The target was the bacterial small ribosomal subunit protein bS16.

Target sequence: MVKIKLRRMGKKKEPSFRLIVIDGRKQPKSSYIESLGYYNPRSEKENLSVDMERLEYWLRNGAQPTESVKNLINKLKSKEVTQ

Starting nanobody, numbered sequentially: QVQLQESGGGLVQAGGSLRLSCAASGSIAGYSAMGWYRQAPGKEREFVAGITSSGRTDYADSVKGRFTISRDNAKNTVYLQMNSLKPEDTAVYYCAVLRRFVNVNTGRVTYDVAYWGQGTQVTVSS

The predicted pose of the binder on its target:
């Protein structure tokens, strides 16, 4: 099963996250299928940058987002109204 | 491997129009956008316009209302219609294959460039 999750990156005092697509049947800590963006929670709020085209592609193809990713997706949908 | 071929550049009088085209060879399936940058002599390369496969567009403030970006997904080709040209539009214009990112908190859009074209010269005379 393909999942969409946040993977912790960066240093202990300065954590950052990568939004990734991963095969849940493989070793999840060693590799991922695709990176969709990055997230730095210490930068003024939830400073997440996401490739929406690739996120939408994977969701259409049945990838399962984690709860934290679902919350981020909902925030992105409210921000897509640009005009 | 992706190769980009620009066309449509040239010399034009101020107030005139040009249409740039750029076709991508090879697969761009993993990339969310195509677009145009430009570089005038002595200046840094700057973003001009971008368009996603779903049709979302972004423009630099300096070209809004004068330039229109479009794409033909079947041909992997991007176009830039440039109207009301000014001498300050004189630059080498570069086609690019891009990833488009949206910041969740601010809505700010950024582009990462995966591939660059070789560039086409646009010269606007007064």
């Amino acid at each position: 099963m393909v999942k969409i999750k946040l993977r912790r990156m960066g240093k202990k005092k300065e954590p950052s996250f990568r939004l990734i697509v991963i095969d849940g049947r493989k070793q999840p800590k060693s590799s991922y299928i695709e990176s969709l963006g990055y997230y730095n929670p210490r930068s003024e709020k939830e400073n997440l940058s996401v490739d929406m085209e690739r996120l939408e592609y994977w969701l259409r193809n049945g990838a399962q987002p984690t709860e934290s990713v679902k919350n981020l997706i909902n925030k992105l949908k409210s921000k897509e109204v640009t005009q | 491997q992706v190769q980009l071929q620009e066309s449509g550049g040239g010399l034009v009088q101020a107030g005139g129009s040009l249409r740039l085209s750029c076709a991508a060879s090879g697969s761009i399936a993993g990339y969310s956008a195509m677009g145009w940058y430009r570089q005038a002599p002595g200046k840094e390369r700057e973003f001009v316009a971008g368009i996603t496969s779903s049709g979302r567009t972004d423009y630099a403030d300096s070209v809004k209302g004068r330039f229109t970006i479009s794409r033909d997904n079947a041909k992997n080709t991007v176009y830039l219609q440039m109207n009301s040209l000014k001498p300050e539009d004189t630059a080498v214009y570069y086609c690019a294959v891009l990833r488009r990112f949206v910041n969740v908190n601010t809505g700010r859009v950024t582009y990462d460039v995966a591939y660059w074209g070789q560039g086409t010269q646009v010269t606007v005379s007064s």

All structures and changes in binding reported here were predicted by computation, and none was measured.

## Variant 1: L98A and V104I

Placed together in the starting design, L98A and V104I seemed favorable to predicted binding. Both lay in CDR3, where position 98 had no persistent target contact before or after. I104, like the valine, formed a backbone hydrogen bond with target L48 and packed against L48, K75 and L76. Binder S54 gained a backbone hydrogen bond to target E53. A larger aliphatic side chain might have suited the leucines, but neither substitution could be credited alone. This variant became the parent.

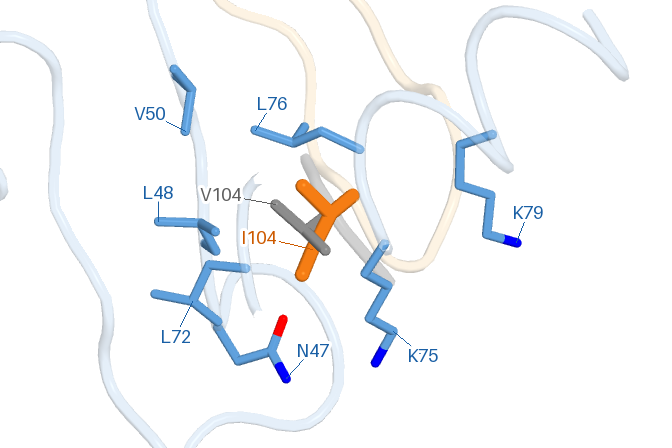
V104I beside target L48, K75 and L76, with the old side chain in gray, the new one in orange and target residues in blue. The close-ups each come from a single predicted structure, whose polar contacts are dashed; the text goes by what most predictions agree on, which may be fewer bonds.

## Variant 2: N103Y

Computationally, the binder carrying N103Y bound more favorably than the parent. This CDR3 asparagine had only grazed target N47, L48 and S49, whereas the tyrosine packed against E46 and S49. Nearby, binder I104 gained contact with target V50, and binder T106 packed against and hydrogen-bonded to target E46. The broad ring probably supplied missing contact surface and helped seat the loop. The new parent carried L98A, N103Y and V104I.

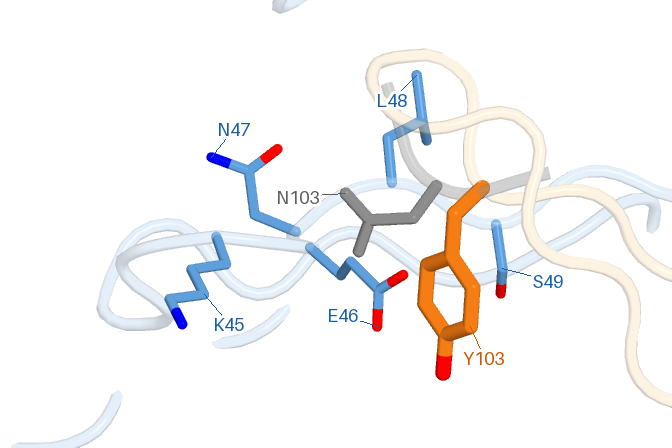
N103Y with target residues K45 through S49.

## Variant 3: V102H

The predicted effect of V102H, judged against the parent, was a reduction in binding. Both CDR3 residues formed a backbone hydrogen bond with target V50 and packed against M52, so the contacts did not explain the loss. A polar imidazole may have suited the methionine less well than a compact, nonpolar valine. The parent was retained.

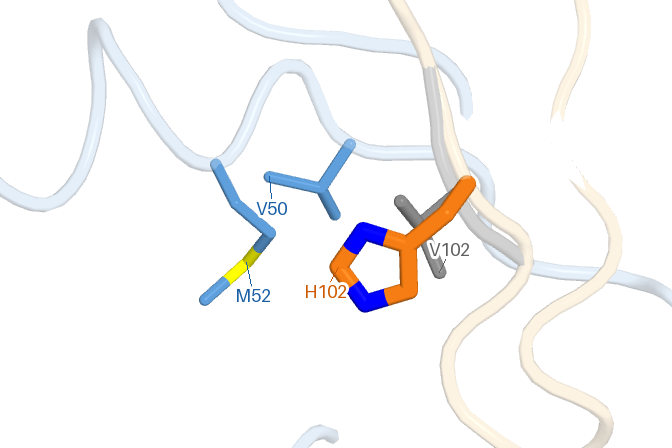
V102H with target V50 and M52.

## Variant 4: S53D

For S53D, the prediction was no real difference from the parent. The CDR2 serine had hydrogen-bonded to target E53, and the aspartate instead put a negative charge near that glutamate. Binder S32 also lost its hydrogen bond to target D51, and binder S54 its backbone bond to E53. These seemingly adverse changes left the neutral outcome unexplained, although they suggested that this polar patch was forgiving. The substitution was not kept.

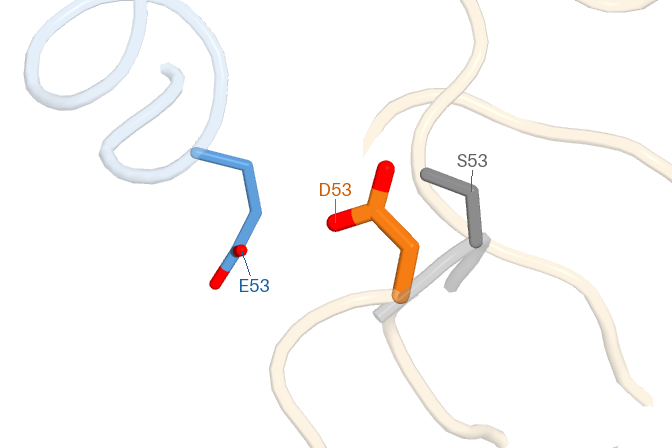
S53D with target E53.

## Variant 5: R108H

The main finding for R108H was that it left the modelled interaction about as strong as in the parent. In CDR3, the arginine had packed against target E46 and formed a salt bridge with it. Histidine preserved the packing and offered a hydrogen bond, apparently an adequate replacement for the ion pair. The parent remained unchanged.

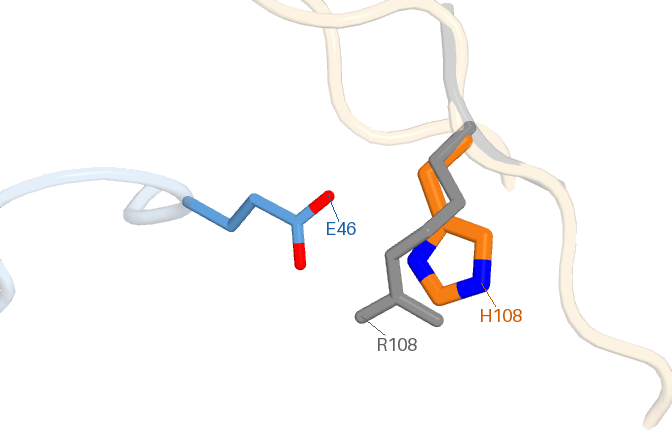
R108H with target E46.

## Variant 6: R100N

Carrying R100N, the binder was predicted to attach far less firmly than the parent. This CDR3 arginine had made only marginal contact with target V50, D51 and M52. The asparagine formed a backbone hydrogen bond to D51, while binder R99 lost its packing against that residue. Such modest changes hardly accounted for so large a loss. The arginine may have contributed longer-range attraction to this acidic surface or supported the shape of the loop, and it was retained.

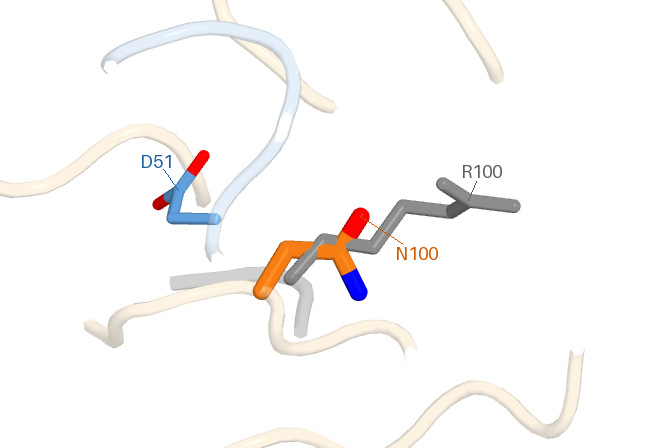
R100N with target D51.

## Variant 7: F101D

Introduced into the parent, F101D appeared highly unfavorable to predicted binding. The CDR3 phenylalanine had lain against target G37, S49, V50 and D51. Aspartate gave up this packing and brought a like charge close to D51, a combination that probably explained the severity. Binder R99 gained a hydrogen bond to the backbone of target L36, but binder S53 and S54 each lost one to target E53. The variant was discarded.

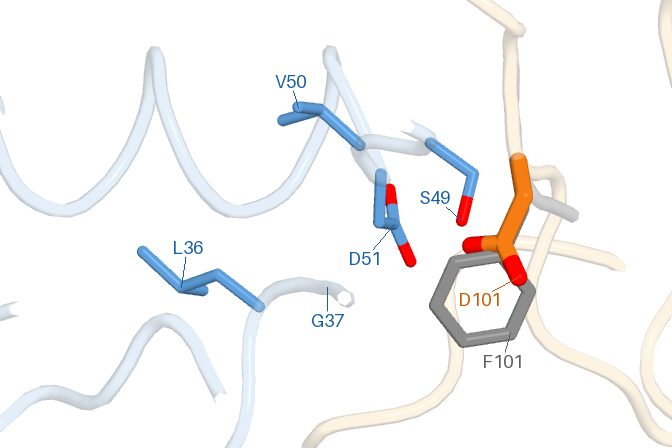
F101D with target L36, G37, S49, V50 and D51.

## Variant 8: R108P

In the calculations, the binder with R108P bound much less favorably than the parent. Proline made no lasting target contact, forfeiting both the salt bridge and the packing with E46. Other contacts shifted as well. Binder R56, I104 and T106 gained interactions with target E80, K75 and K79, respectively, while binder S53, R99 and I104 lost interactions with target E53, D51 and V50. Since histidine had been tolerated, the likely cause was the complete loss of E46 contact or proline's constraint on the backbone, rather than charge alone. The parent was kept.

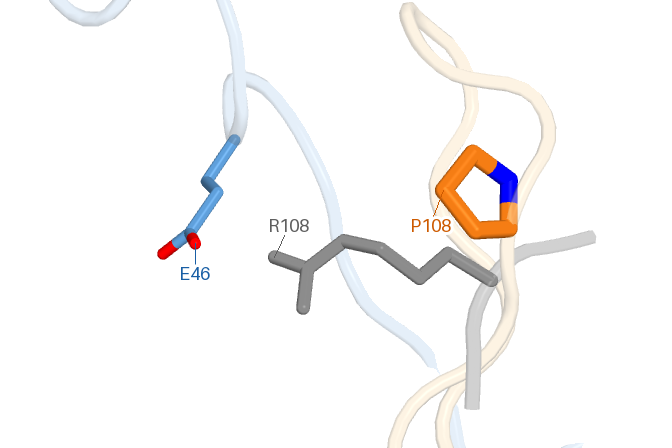
R108P with target E46.

## Variant 9: R99F and R108L

The combined effect of R99F and R108L was a large reduction in predicted binding relative to the parent. No reliable bound arrangement emerged, so the new contacts could not be described. In the parent's CDR3, R99 had formed salt bridges with target E34 and D51, packed against D51 and hydrogen-bonded to the S35 backbone, while R108 had paired with target E46. Nonpolar side chains could replace none of the polar bonds, though the loss could not be apportioned between the substitutions. Neither was kept.

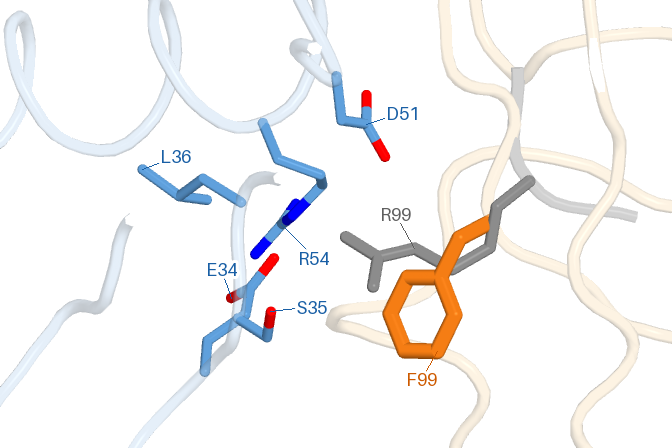
R99F with target E34, S35, L36, D51 and R54.

## Variant 10: F101S and I104L

For F101S with I104L, the computed result was weaker binding than the parent's. Serine only brushed target S49, V50 and D51, where the ring had packed. L104 preserved the backbone bond to target L48 and the packing against L48, V50 and L76, and also reached M52 and I73. Binder A29, in CDR1, gained a backbone hydrogen bond to target R54. Loss of the ring was the more plausible cause, but the leucine's own effect remained unresolved. The parent stood.

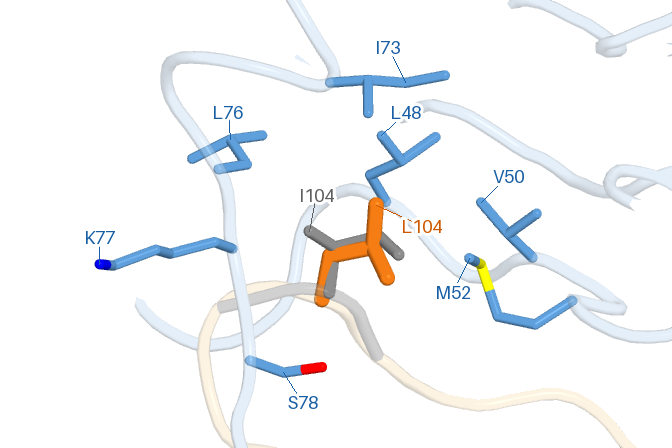
I104L with target L48, V50, M52, I73 and L76.

## Variant 11: F101V

The essential point about F101V was that it weakened the modelled interaction relative to the parent. Valine packed only against target S49, leaving G37, V50 and D51. Binder S53 and S54 each lost a hydrogen bond to target E53, and binder R99 its packing against target D51. Hydrophobicity alone therefore seemed insufficient at a site that suited a broad, flat ring. Phenylalanine was retained.

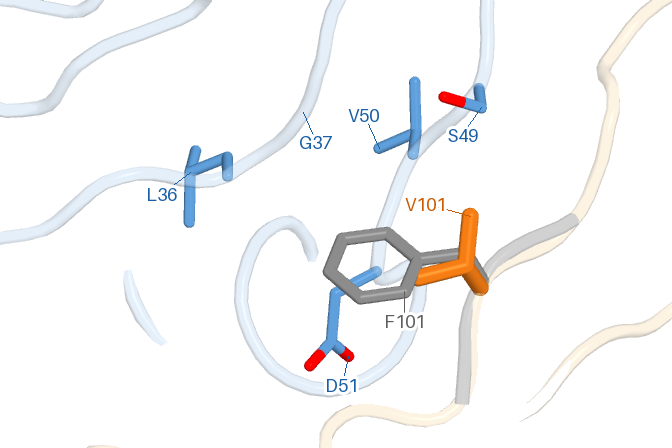
F101V with target L36, G37, S49, V50 and D51.

## Variant 12: R99I

With R99I, the binder was expected to hold the target less firmly than the parent did. Isoleucine still packed against target D51, but the salt bridges to E34 and D51 and the hydrogen bond to the S35 backbone disappeared. This single substitution suggested that the arginine's value lay in its charged, hydrogen-donating end. It was not carried forward.

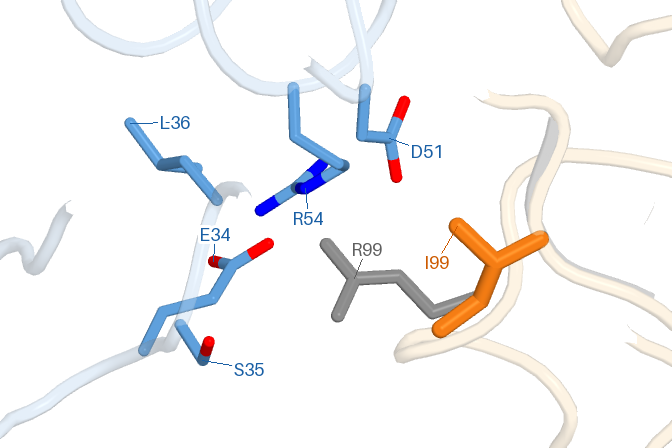
R99I with target E34, S35, L36, D51 and R54.

## Variant 13: R100W

In the parent background, R100W seemed unfavorable to predicted binding. Tryptophan packed against target M52 and E53, whereas arginine had scarcely met the target, so added contact brought no benefit. Both replacements tested here removed a positive charge near target D51 and E53, consistent with an electrostatic role, although a structural one remained possible. The parent was again preferred.

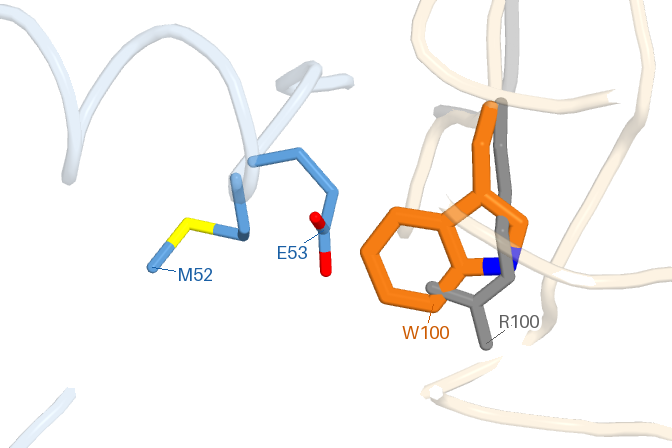
R100W with target M52 and E53.

## Variant 14: I104V

Computationally, the binder carrying the reversion I104V bound comparably to the parent. Valine kept the backbone bond to target L48 and the same packing against L48, V50 and L76. The extra carbon of isoleucine thus appeared dispensable. This hinted that L98A had contributed to the gain in variant 1, perhaps through loop conformation, but the arrival of Y103 in the meantime made that uncertain. I104 stayed in the parent.

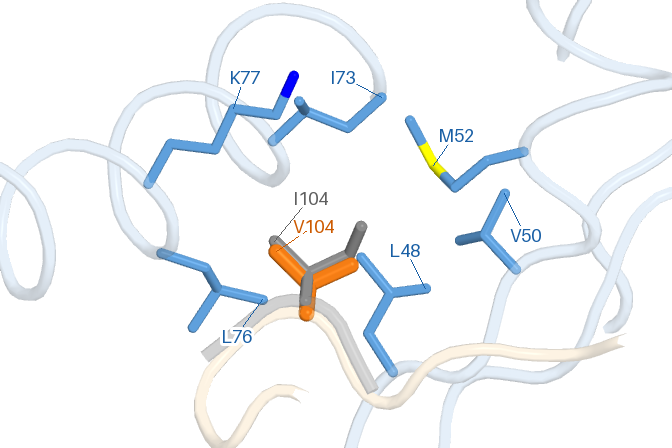
I104V with target L48, V50 and L76.

## Variant 15: R99K and F101N

Judged against the parent, the predicted effect of R99K with F101N was reduced binding. Lysine reproduced the arginine's interactions with target E34, S35 and D51. Asparagine, however, made only glancing contact with target L36, S49, V50 and D51, and binder S53 lost its hydrogen bond to target E53. The pattern pointed to the missing ring, in line with F101V, although lysine was never tested alone. Neither substitution was adopted.

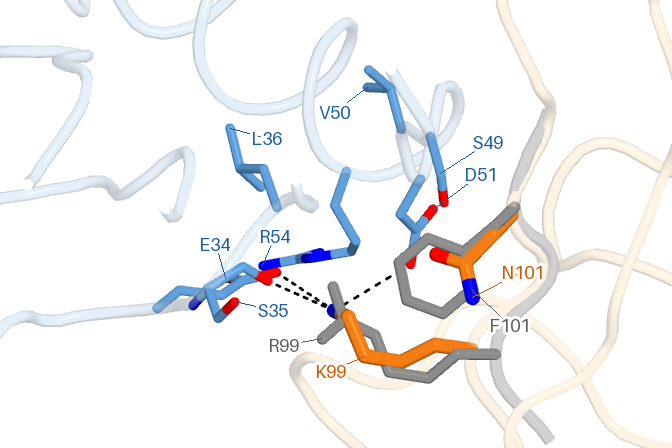
R99K and F101N with target E34, S35, L36, S49, V50 and D51.

## Variant 16: Y103Q

For Y103Q, the prediction was poorer binding than the parent's. Glutamine still packed against target E46 but no longer against S49. Binder F101 also lost contact with target S49, and binder T106 its hydrogen bond to target E46. As with the original asparagine, an amide seemed unable to support neighboring contacts as the ring did. Tyrosine was retained.

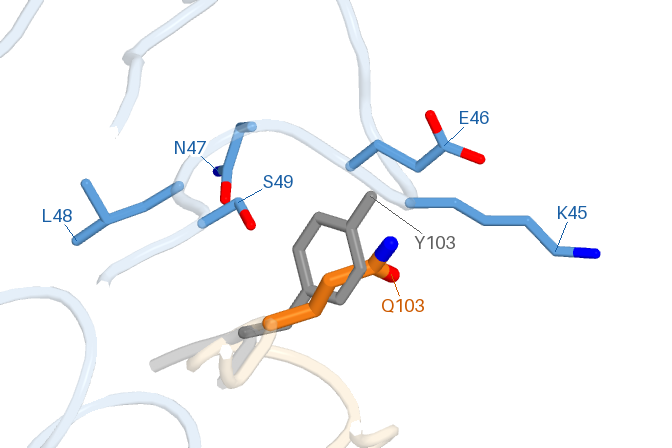
Y103Q with target residues K45 through S49.

## The resulting design

The best design was variant 2, carrying L98A, N103Y and V104I. It was predicted to bind far better than the starting nanobody, and its interface was modelled with confidence.

Final sequence: QVQLQESGGGLVQAGGSLRLSCAASGSIAGYSAMGWYRQAPGKEREFVAGITSSGRTDYADSVKGRFTISRDNAKNTVYLQMNSLKPEDTAVYYCAVARRFVYINTGRVTYDVAYWGQGTQVTVSS

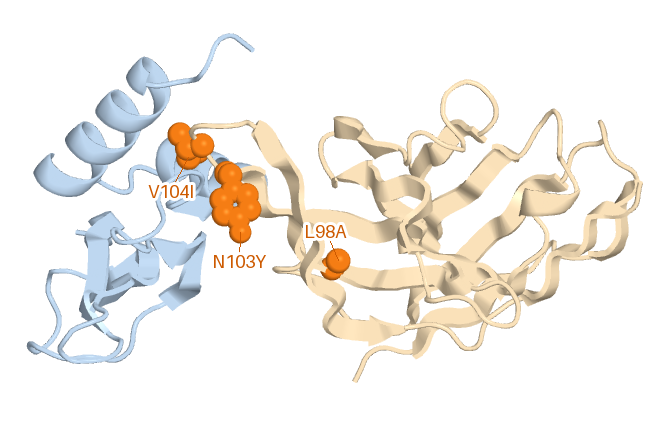
The final complex, with the target in pale blue, the binder in pale orange and side chains differing from the start as orange spheres.

The predictions favored a CDR3 lying along the target's L48 to V50 strand, held by backbone hydrogen bonds from binder positions 102 and 104. Aliphatic side chains suited those positions: valine at 102 against target M52, and isoleucine or valine at 104 against target L48, V50 and L76. Aromatic rings were favored alongside them, with phenylalanine at 101 covering target G37 and S49 to D51, and tyrosine at 103 against target E46 and S49.

Around this core, the predictions favored positive or hydrogen-donating groups facing the target's acidic residues. These were arginine at binder position 99 for target E34 and D51, arginine at 100 despite its sparse contacts, and arginine or histidine at 108 for target E46. The CDR2 hydrogen bonds to target E53 appeared less critical. Predicted binding was best preserved by avoiding smaller residues at binder positions 101 and 103, histidine at 102 and nonpolar residues at 99, and above all aspartate at 101, loss of the arginine at 100 and proline at 108.